Designing a minibinder against BamD

How can a small helical protein grip a surface that mixes oily, aromatic and charged side chains? It must cover the nonpolar parts without crowding them, while leaving polar groups either a partner or access to water. The target here is BamD, an outer membrane protein assembly factor, from Desulfovibrionaceae.

Target sequence: MIWPTTSTQEALEFFGRLRETYPNSEYAQKSVEEMKNCRRLLAEHELYLGDVFWNMNNYGPAWRRYTYIVDNFPDVPEVSAHAKEKALSAYYRYREQQSQKAREQIQGSWKRWFDWL

Starting binder, 77 residues: SNAEEDDKKFKKEFKKAAEYIIRRMRRRRPSAAMARLLRLLERLIDRLFADDDDDDDDDELMQALIRVIAIFLLVYL

Modelled complex:
């Protein structure tokens, strides 16, 4: 139940109020549609940024970017649902990287011990 | 007609929103991108509410104005 920022909520309310106040204006209807389009484009841009980190195998920042989309774009479900799946995937890949680093540190310690002998 | 009257009132409300945005943004030190967008907003207001009788491009001007106002409300405010 995390909502978009206050400015997003106010913008949605502004355009919605105008459509209700001027129901015979095609501009009022177009403004609501343009607001939705802008929100979709913003969400898609954020997804692209997350994908940049993902494609670099940089899963910590990717996870944070995808989580940001889930938290801030619930009004764009076509993007935020996908971002939720990517956030989970990025989290598990990040955890695997951390586990691999820990195992390599342990293996390196045994290798140095062997070299001592 | 009701549609024409509603369109006129809607344009008036959007002019007020644009003027509010301009006042708020002038109090800030703008980035280059924000400064360009503010100049576009001012030009759109001048063209859309100028005292002339050329209505052929009003739909295109209103569409652009709606987009610019949405960007300010969503990104900068």
């Amino acid at each position: 139940m995390i909502w978009p920022t206050t400015s997003t909520q106010e913008a949605l309310e502004f355009f919605g109020r105008l459509r209700e106040t001027y129901p015979n204006s095609e501009y009022a209807q177009k403004s609501v549609e343009e607001m939705k389009n802008c929100r979709r484009l913003l969400a898609e841009h954020e997804l692209y940024l997350g994908d940049v980190f993902w494609n670099m195998n940089n899963y910590g920042p990717a996870w944070r970017r995808y989580t940001y989309i889930v938290d801030n774009f619930p009004d764009v479900p076509e993007v935020s649902a996908h971002a939720k799946e990517k956030a989970l995937s990025a989290y598990y890949r990040y955890r695997e990287q951390q586990s691999q680093k820990a195992r390599e540190q342990i293996q390196g310690s045994w290798k140095r011990w062997f070299d001592w002998l | 007609s009701n549609a024409e009257e509603d369109d006129k009132k809607f344009k008036k409300e959007f002019k007020k929103a644009a003027e509010y945005i301009i006042r708020r943004m002038r109090r800030r030190r703008p980035s280059a991108a924000m400064a360009r967008l503010l100049r576009l907003l001012e030009r759109l207001i001048d063209r859309l509410f100028a005292d002339d009788d050329d209505d052929d491009d009003d739909d295109e001007l209103m569409q652009a104005l709606i987009r610019v106002i949405a960007i300010f409300l969503l990104v900068y405010l």

All structures and binding outcomes here are computational estimates, and none has been measured. The binder meets BamD through its first and third helices. Each design is compared with the baseline, the best design so far. Residues belong to the binder unless marked as the target's or BamD's.

Q: A3 touches target N24, D7 hydrogen-bonds to target S25 beside Y27, and L74 rests against target T8, M35, R39 and L42. What does A3V/D7W/L74R do?

A: Predicted binding is much weaker, and no reliable binding arrangement emerges. Placing arginine in a largely oily patch near target R39 may be costly, as may losing the aspartate's hydrogen bond, but the effects cannot be separated.

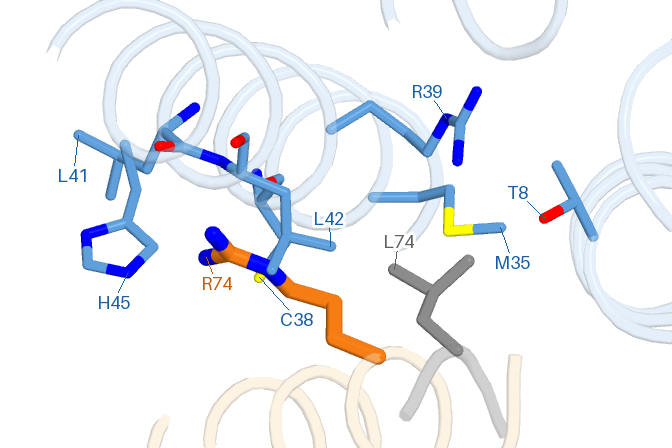
L74R, laid onto the earlier design's pose near target T8, M35, R39 and L42, with the old side chain gray, the new one orange and target residues blue. The close-ups each come from a single predicted structure, whose polar contacts are dashed; a bond that most other predictions lack is treated as absent in the text.

Q: F14 sits against BamD's F14, F15 and L18. How does F14W fare?

A: It comes out far behind in the prediction, with no trustworthy placement on the target. Tryptophan is also aromatic, but its larger double ring probably does not fit this nonpolar cluster.

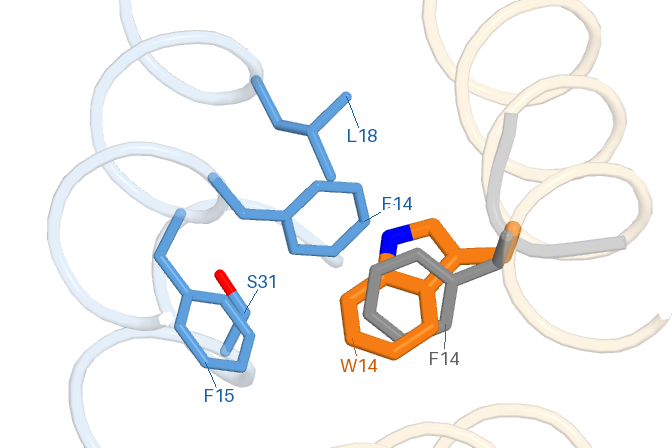
F14W with target F14, F15 and L18.

Q: A3 touches target N24, D6 lies along target Y22, N24 and S25 and hydrogen-bonds to the N24 backbone, and L77 grazes target S7. What follows from A3T/D6V/L77H?

A: The design is far inferior by the score, and its position is uncertain. Threonine and valine both branch next to the backbone, which may unsettle the start of the first helix, though no single mutation can be blamed.

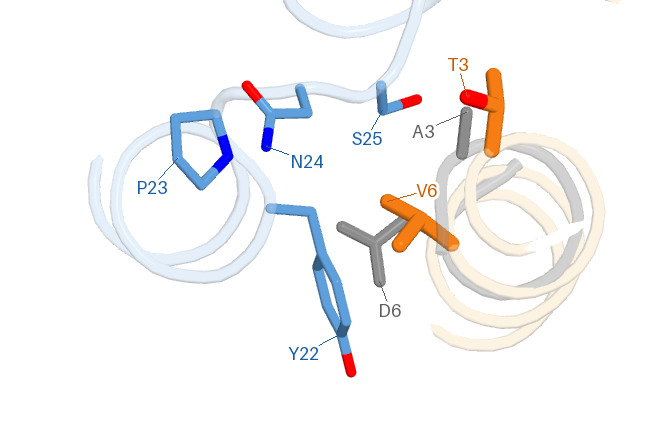
D6V and A3T beside target Y22, N24 and S25.

Q: A70, in the third helix, touches target F15. What happens with A70V?

A: It is predicted to bind more tightly. Valine keeps target F15 and also reaches E34, M35 and C38, suggesting that its extra methyl groups fill space that alanine leaves empty. A70V joins the baseline.

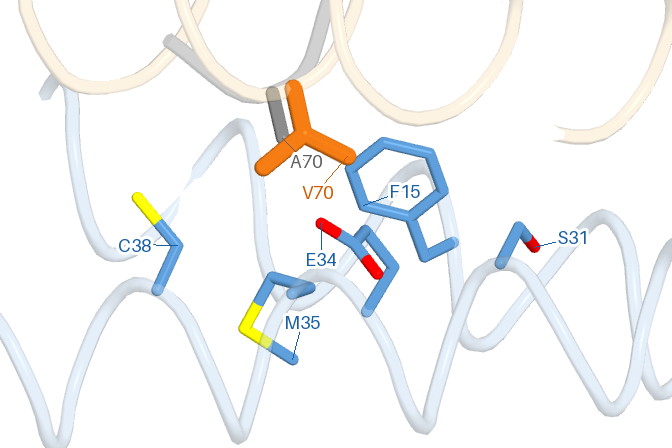
A70V among target F15, E34, M35 and C38.

Q: D58 only brushes target Y27, and Y76 has no consistent contact with BamD. What is the effect of D58V/Y76W?

A: Predicted binding is much weaker. Neither new side chain settles against the target, and the binder's F14 loses target L18. These small contact changes do not explain so large a drop.

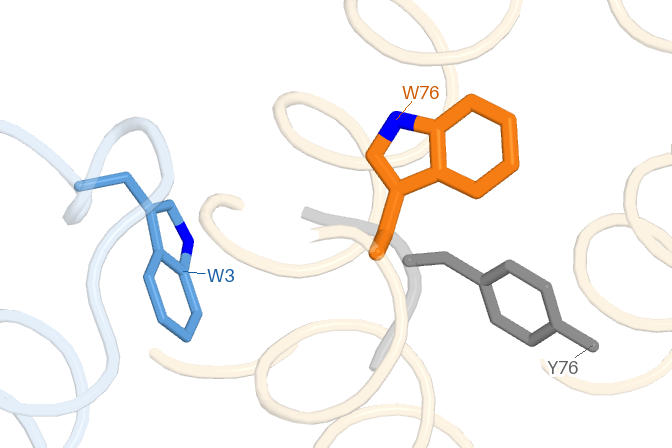
Y76W shown with target W3.

Q: A3 meets target N24, D7 hydrogen-bonds to target S25, and the backbone of L77 hydrogen-bonds to target S7. How does A3G/D7S/L77P compare?

A: It falls far behind in the prediction and finds no dependable docking position. Glycine may loosen the helix, serine may be too short to replace aspartate, and proline constrains the backbone. Any of these could contribute.

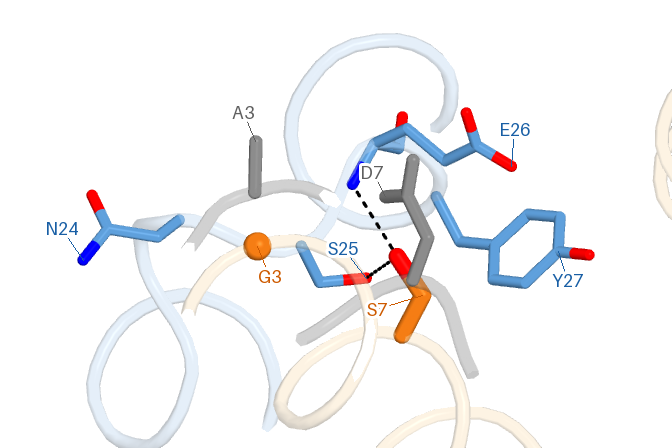
D7S and A3G near target N24, S25 and Y27.

Q: A3 touches target N24, while A17 scarcely reaches target F14. What comes of A3M/A17Y?

A: Predicted binding is stronger. M3 lies against target E26, and Y17 covers target F14 and hydrogen-bonds to target E10. Elsewhere, E13 forms a salt bridge with target R17, and R24 with target E10. The longer side chains plausibly extend the interface, and both are carried forward.

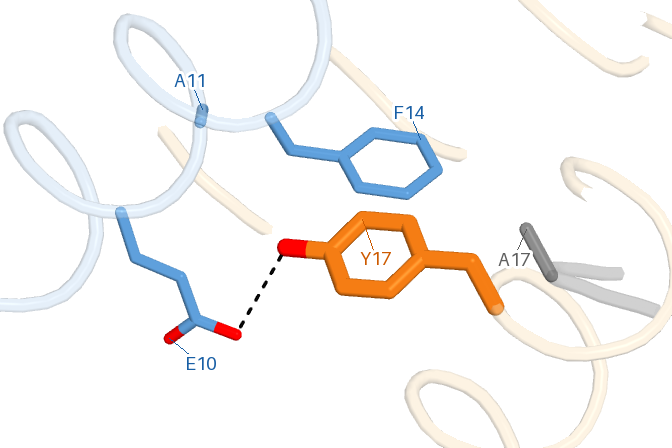
A17Y with target E10, A11 and F14.

Q: M3 now leans on target E26. What does M3P do?

A: It is predicted to bind much more weakly. Proline touches target N24 instead and the binder shifts, losing N2's contact and D6's hydrogen bond with that residue, along with E13's salt bridge. Proline's rigid backbone may alter how the helix tip meets this target loop.

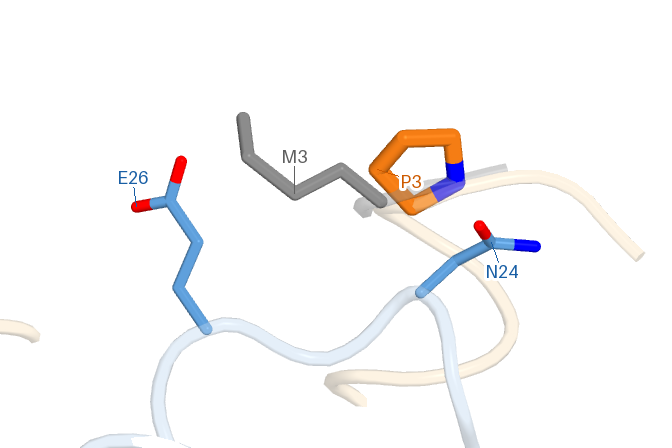
M3P beside target N24 and E26.

Q: K9 rests on target Y22, and L73 touches target A11 while its backbone hydrogen-bonds to target S7. How does K9G/L73T fare?

A: It comes out ahead in the prediction. G9 hardly reaches target Y22, while T73 touches target S7 and A11. Y20 and R24 gain hydrogen bonds to target E10 and S7, respectively, although E13's salt bridge disappears. Smaller side chains may let the helices settle differently. Both mutations enter the baseline.

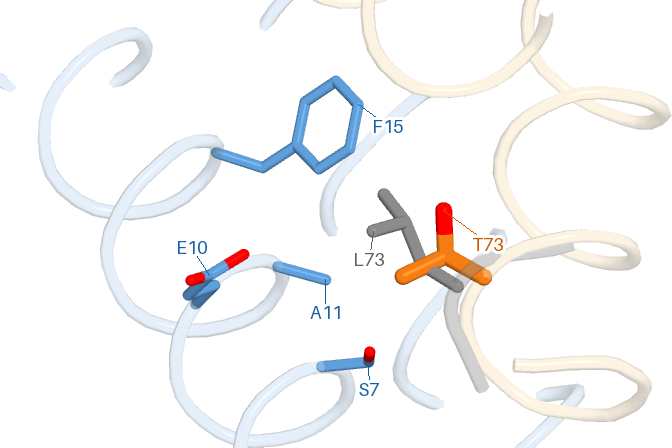
L73T with target S7, E10, A11 and F15.

Q: Y20 hydrogen-bonds to target E10, I69 has no regular target contact, and L74 touches target T8, M35, C38 and R39. What results from Y20F/I69T/L74F?

A: The design is superior by the score. F20 meets target W3, T69 stays off the interface, and F74 spreads across target T8, A11, L12, F15, M35 and R39. E13 also gains a hydrogen bond to target W3. Fuller coverage of nonpolar surface is a likely reason, though the credit cannot be divided. All three are kept.

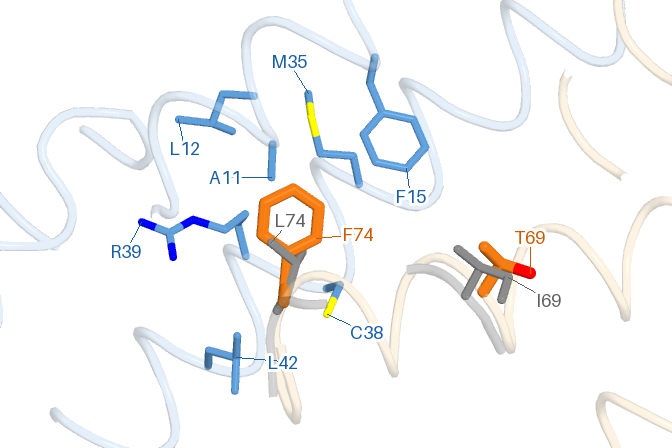
L74F and I69T, with target A11, L12, F15, M35 and R39.

Q: F10 nestles among target L18, Y22, Y27, A28 and S31, and Y17 touches target W3, P4 and F14. What about F10L/Y17F?

A: Predicted binding is far weaker. L10 no longer reaches target S31, and F17 trades target W3 and P4 for A11. Leucine may underfill the pocket, while removing the tyrosine hydroxyl may change how the ring at 17 sits.

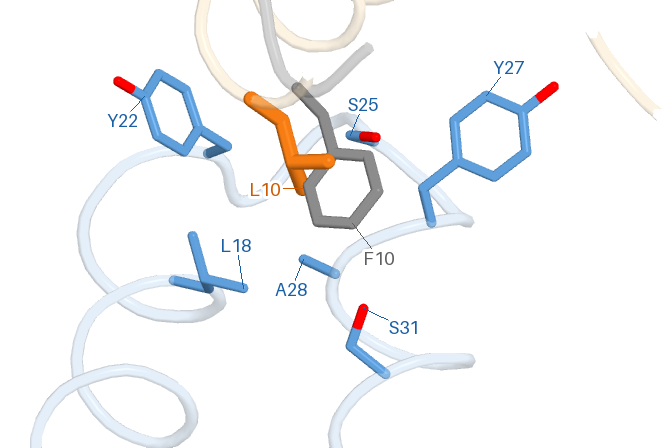
F10L amid target L18, Y22, Y27, A28 and S31.

Q: D6 hydrogen-bonds to target N24, and D7 to target S25. How does D6Y/D7I compare?

A: It is predicted to bind far more weakly. Y6 keeps the bond to the target's N24 backbone but loses the other bond to that residue. I7 touches only target Y27, giving up S25. This polar loop seems to suit small hydrogen-bond acceptors better than bulky, oilier groups.

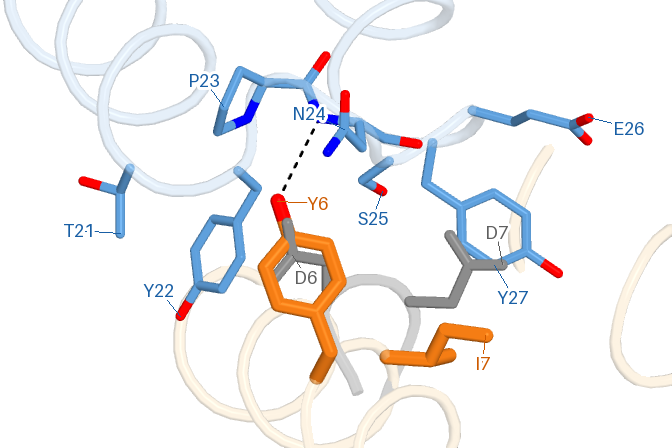
D6Y and D7I along target Y22, N24, S25 and Y27.

Q: F10 occupies the pocket lined by target L18, Y22, Y27, A28 and S31, and I71 grazes target C38. What does F10Y/I71L bring?

A: It lands far behind in the prediction. Y10 hydrogen-bonds to target S31 and L71 has no lasting contact, while G9 and E13 lose their bonds to target Y22 and W3. The hydroxyl may displace the helix or cost too much to bury, although I71L could also matter. A new hydrogen bond does not guarantee a gain.

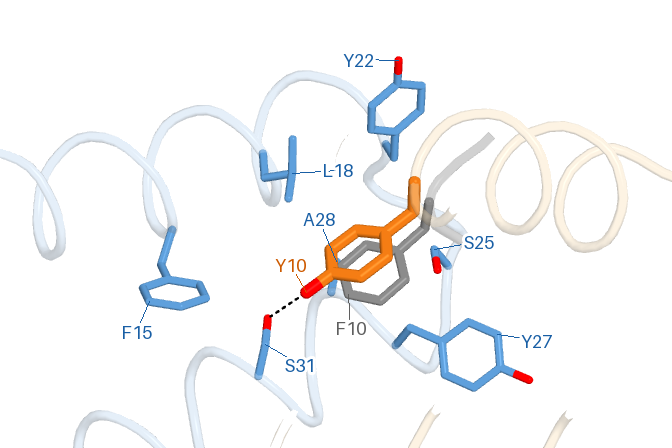
F10Y with target L18, Y22, Y27 and S31.

Q: N2, at the tip of the first helix, touches target N24. What is the effect of N2Q?

A: Predicted binding is about the same. Glutamine makes the same contact, so this end position apparently tolerates a slightly longer amide. The baseline keeps N2.

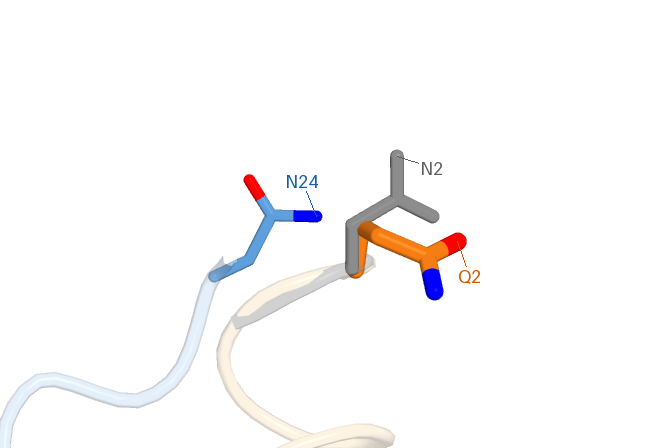
N2Q beside target N24.

Q: K11 lies against target Y27, K16 against target W3, and D59 hydrogen-bonds to target Y27. How does K11R/K16L/D59Q fare?

A: It is inferior by the score. R11 and Q59 both touch target Y27, but the hydrogen bond from position 59 is gone. L16, E13 and Y17 all lose hold of target W3. Poorer engagement of these two aromatic residues may account for the decline.

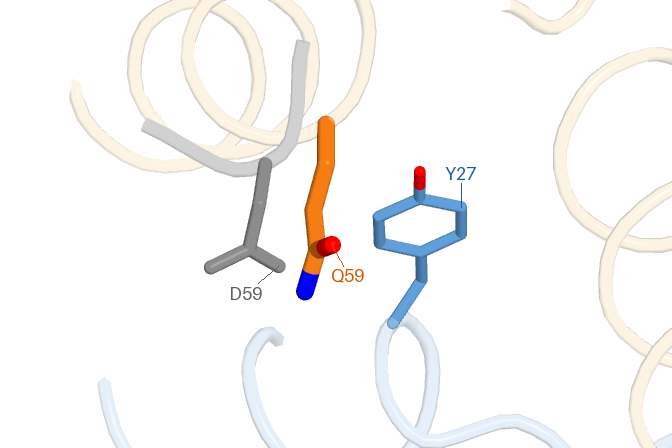
D59Q next to target Y27.

Q: F20 rests on target W3, which R23 only skims. What happens with F20Y/R23A?

A: Predicted binding is weaker. Neither Y20 nor A23 keeps a consistent contact, and E13 loses its bond to target W3. A plain phenyl ring may suit that tryptophan better, though removing the arginine could contribute.

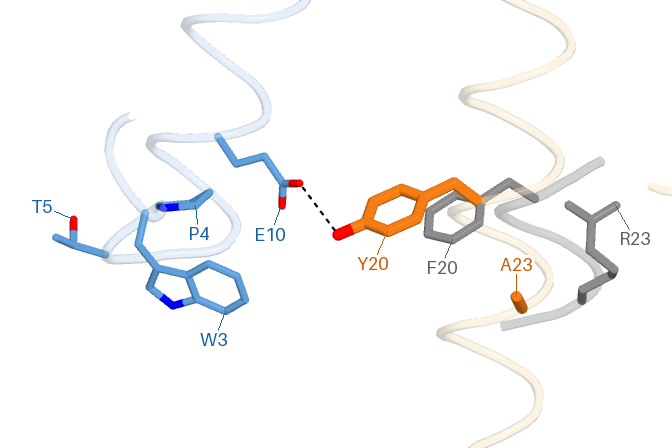
F20Y and R23A near target W3, P4, T5 and E10.

Q: E13 hydrogen-bonds to target W3 and touches Y22, while T73 meets target F15. What follows from E13L/T73W?

A: The design is predicted to bind much more weakly. L13 touches target L18 and cannot make the side-chain hydrogen bond. W73 meets target W3 and A11 instead of F15, and R24 loses its bond to the backbone of target T5. The bulky ring may crowd the target's N-terminal segment just as a polar anchor is removed.

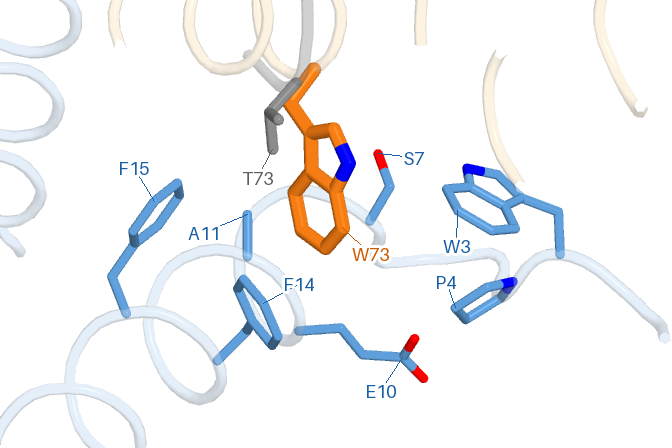
T73W with target W3, A11 and F15.

Q: F20 lies against target W3 in the baseline. What does F20M alone do?

A: It comes out behind in the prediction. Methionine finds no stable contact, and E13 and K16 also lose target W3. A flat, rigid phenyl ring probably holds that tryptophan in place better than a flexible chain does.

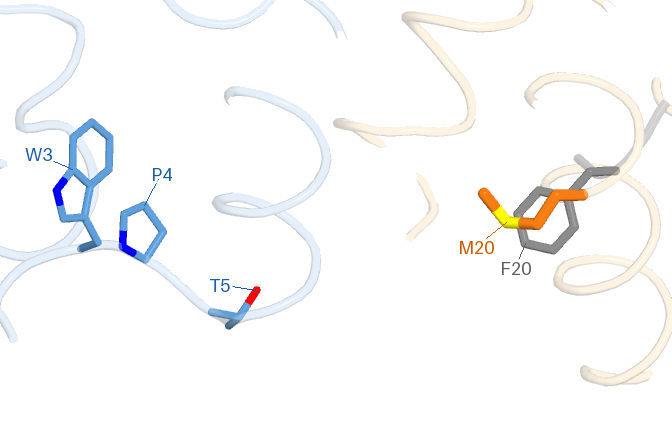
F20M near target W3, P4 and T5.

The best design overall carries A3M/K9G/A17Y/Y20F/I69T/A70V/L73T/L74F. It is predicted to bind much more tightly than the starting binder, and its interface is modelled with confidence.

Final sequence: SNMEEDDKGFKKEFKKYAEFIIRRMRRRRPSAAMARLLRLLERLIDRLFADDDDDDDDDELMQALIRVTVIFTFVYL

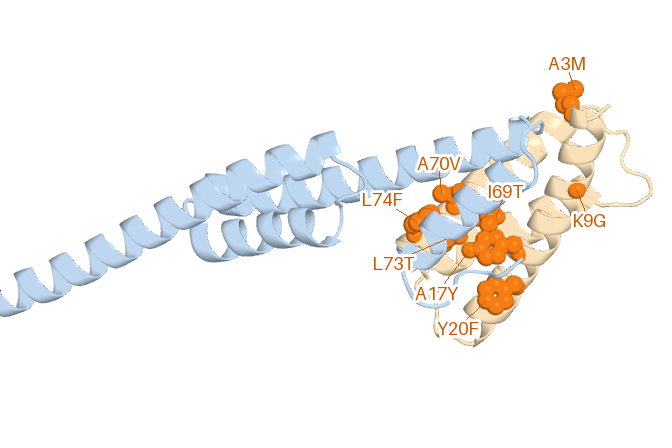
The whole final complex, with the target pale blue, the binder pale orange and side chains that differ from the start as orange spheres.

The predictions favor a closely fitted nonpolar core: F10 in the pocket between target L18, Y22 and Y27, F14 against target F15 and L18, V70 beside target F15 and C38, and F74 across target A11, L12, F15 and M35. They also favor a small residue at 73, with Y17 and F20 against target W3. Around this core, the preferred design keeps polar partners: D6 and D7 for target N24 and S25, E13 for target W3, D59 for target Y27, R24 for the target's T5 backbone and R67 for target E34.

Single mutations argue against tryptophan at 14, proline at 3 and methionine at 20. With less certainty, because other mutations accompany them, the predictions also discourage leucine or tyrosine at 10, tryptophan at 73, arginine at 74 and oily replacements for the acidic residues at 6, 7 and 13.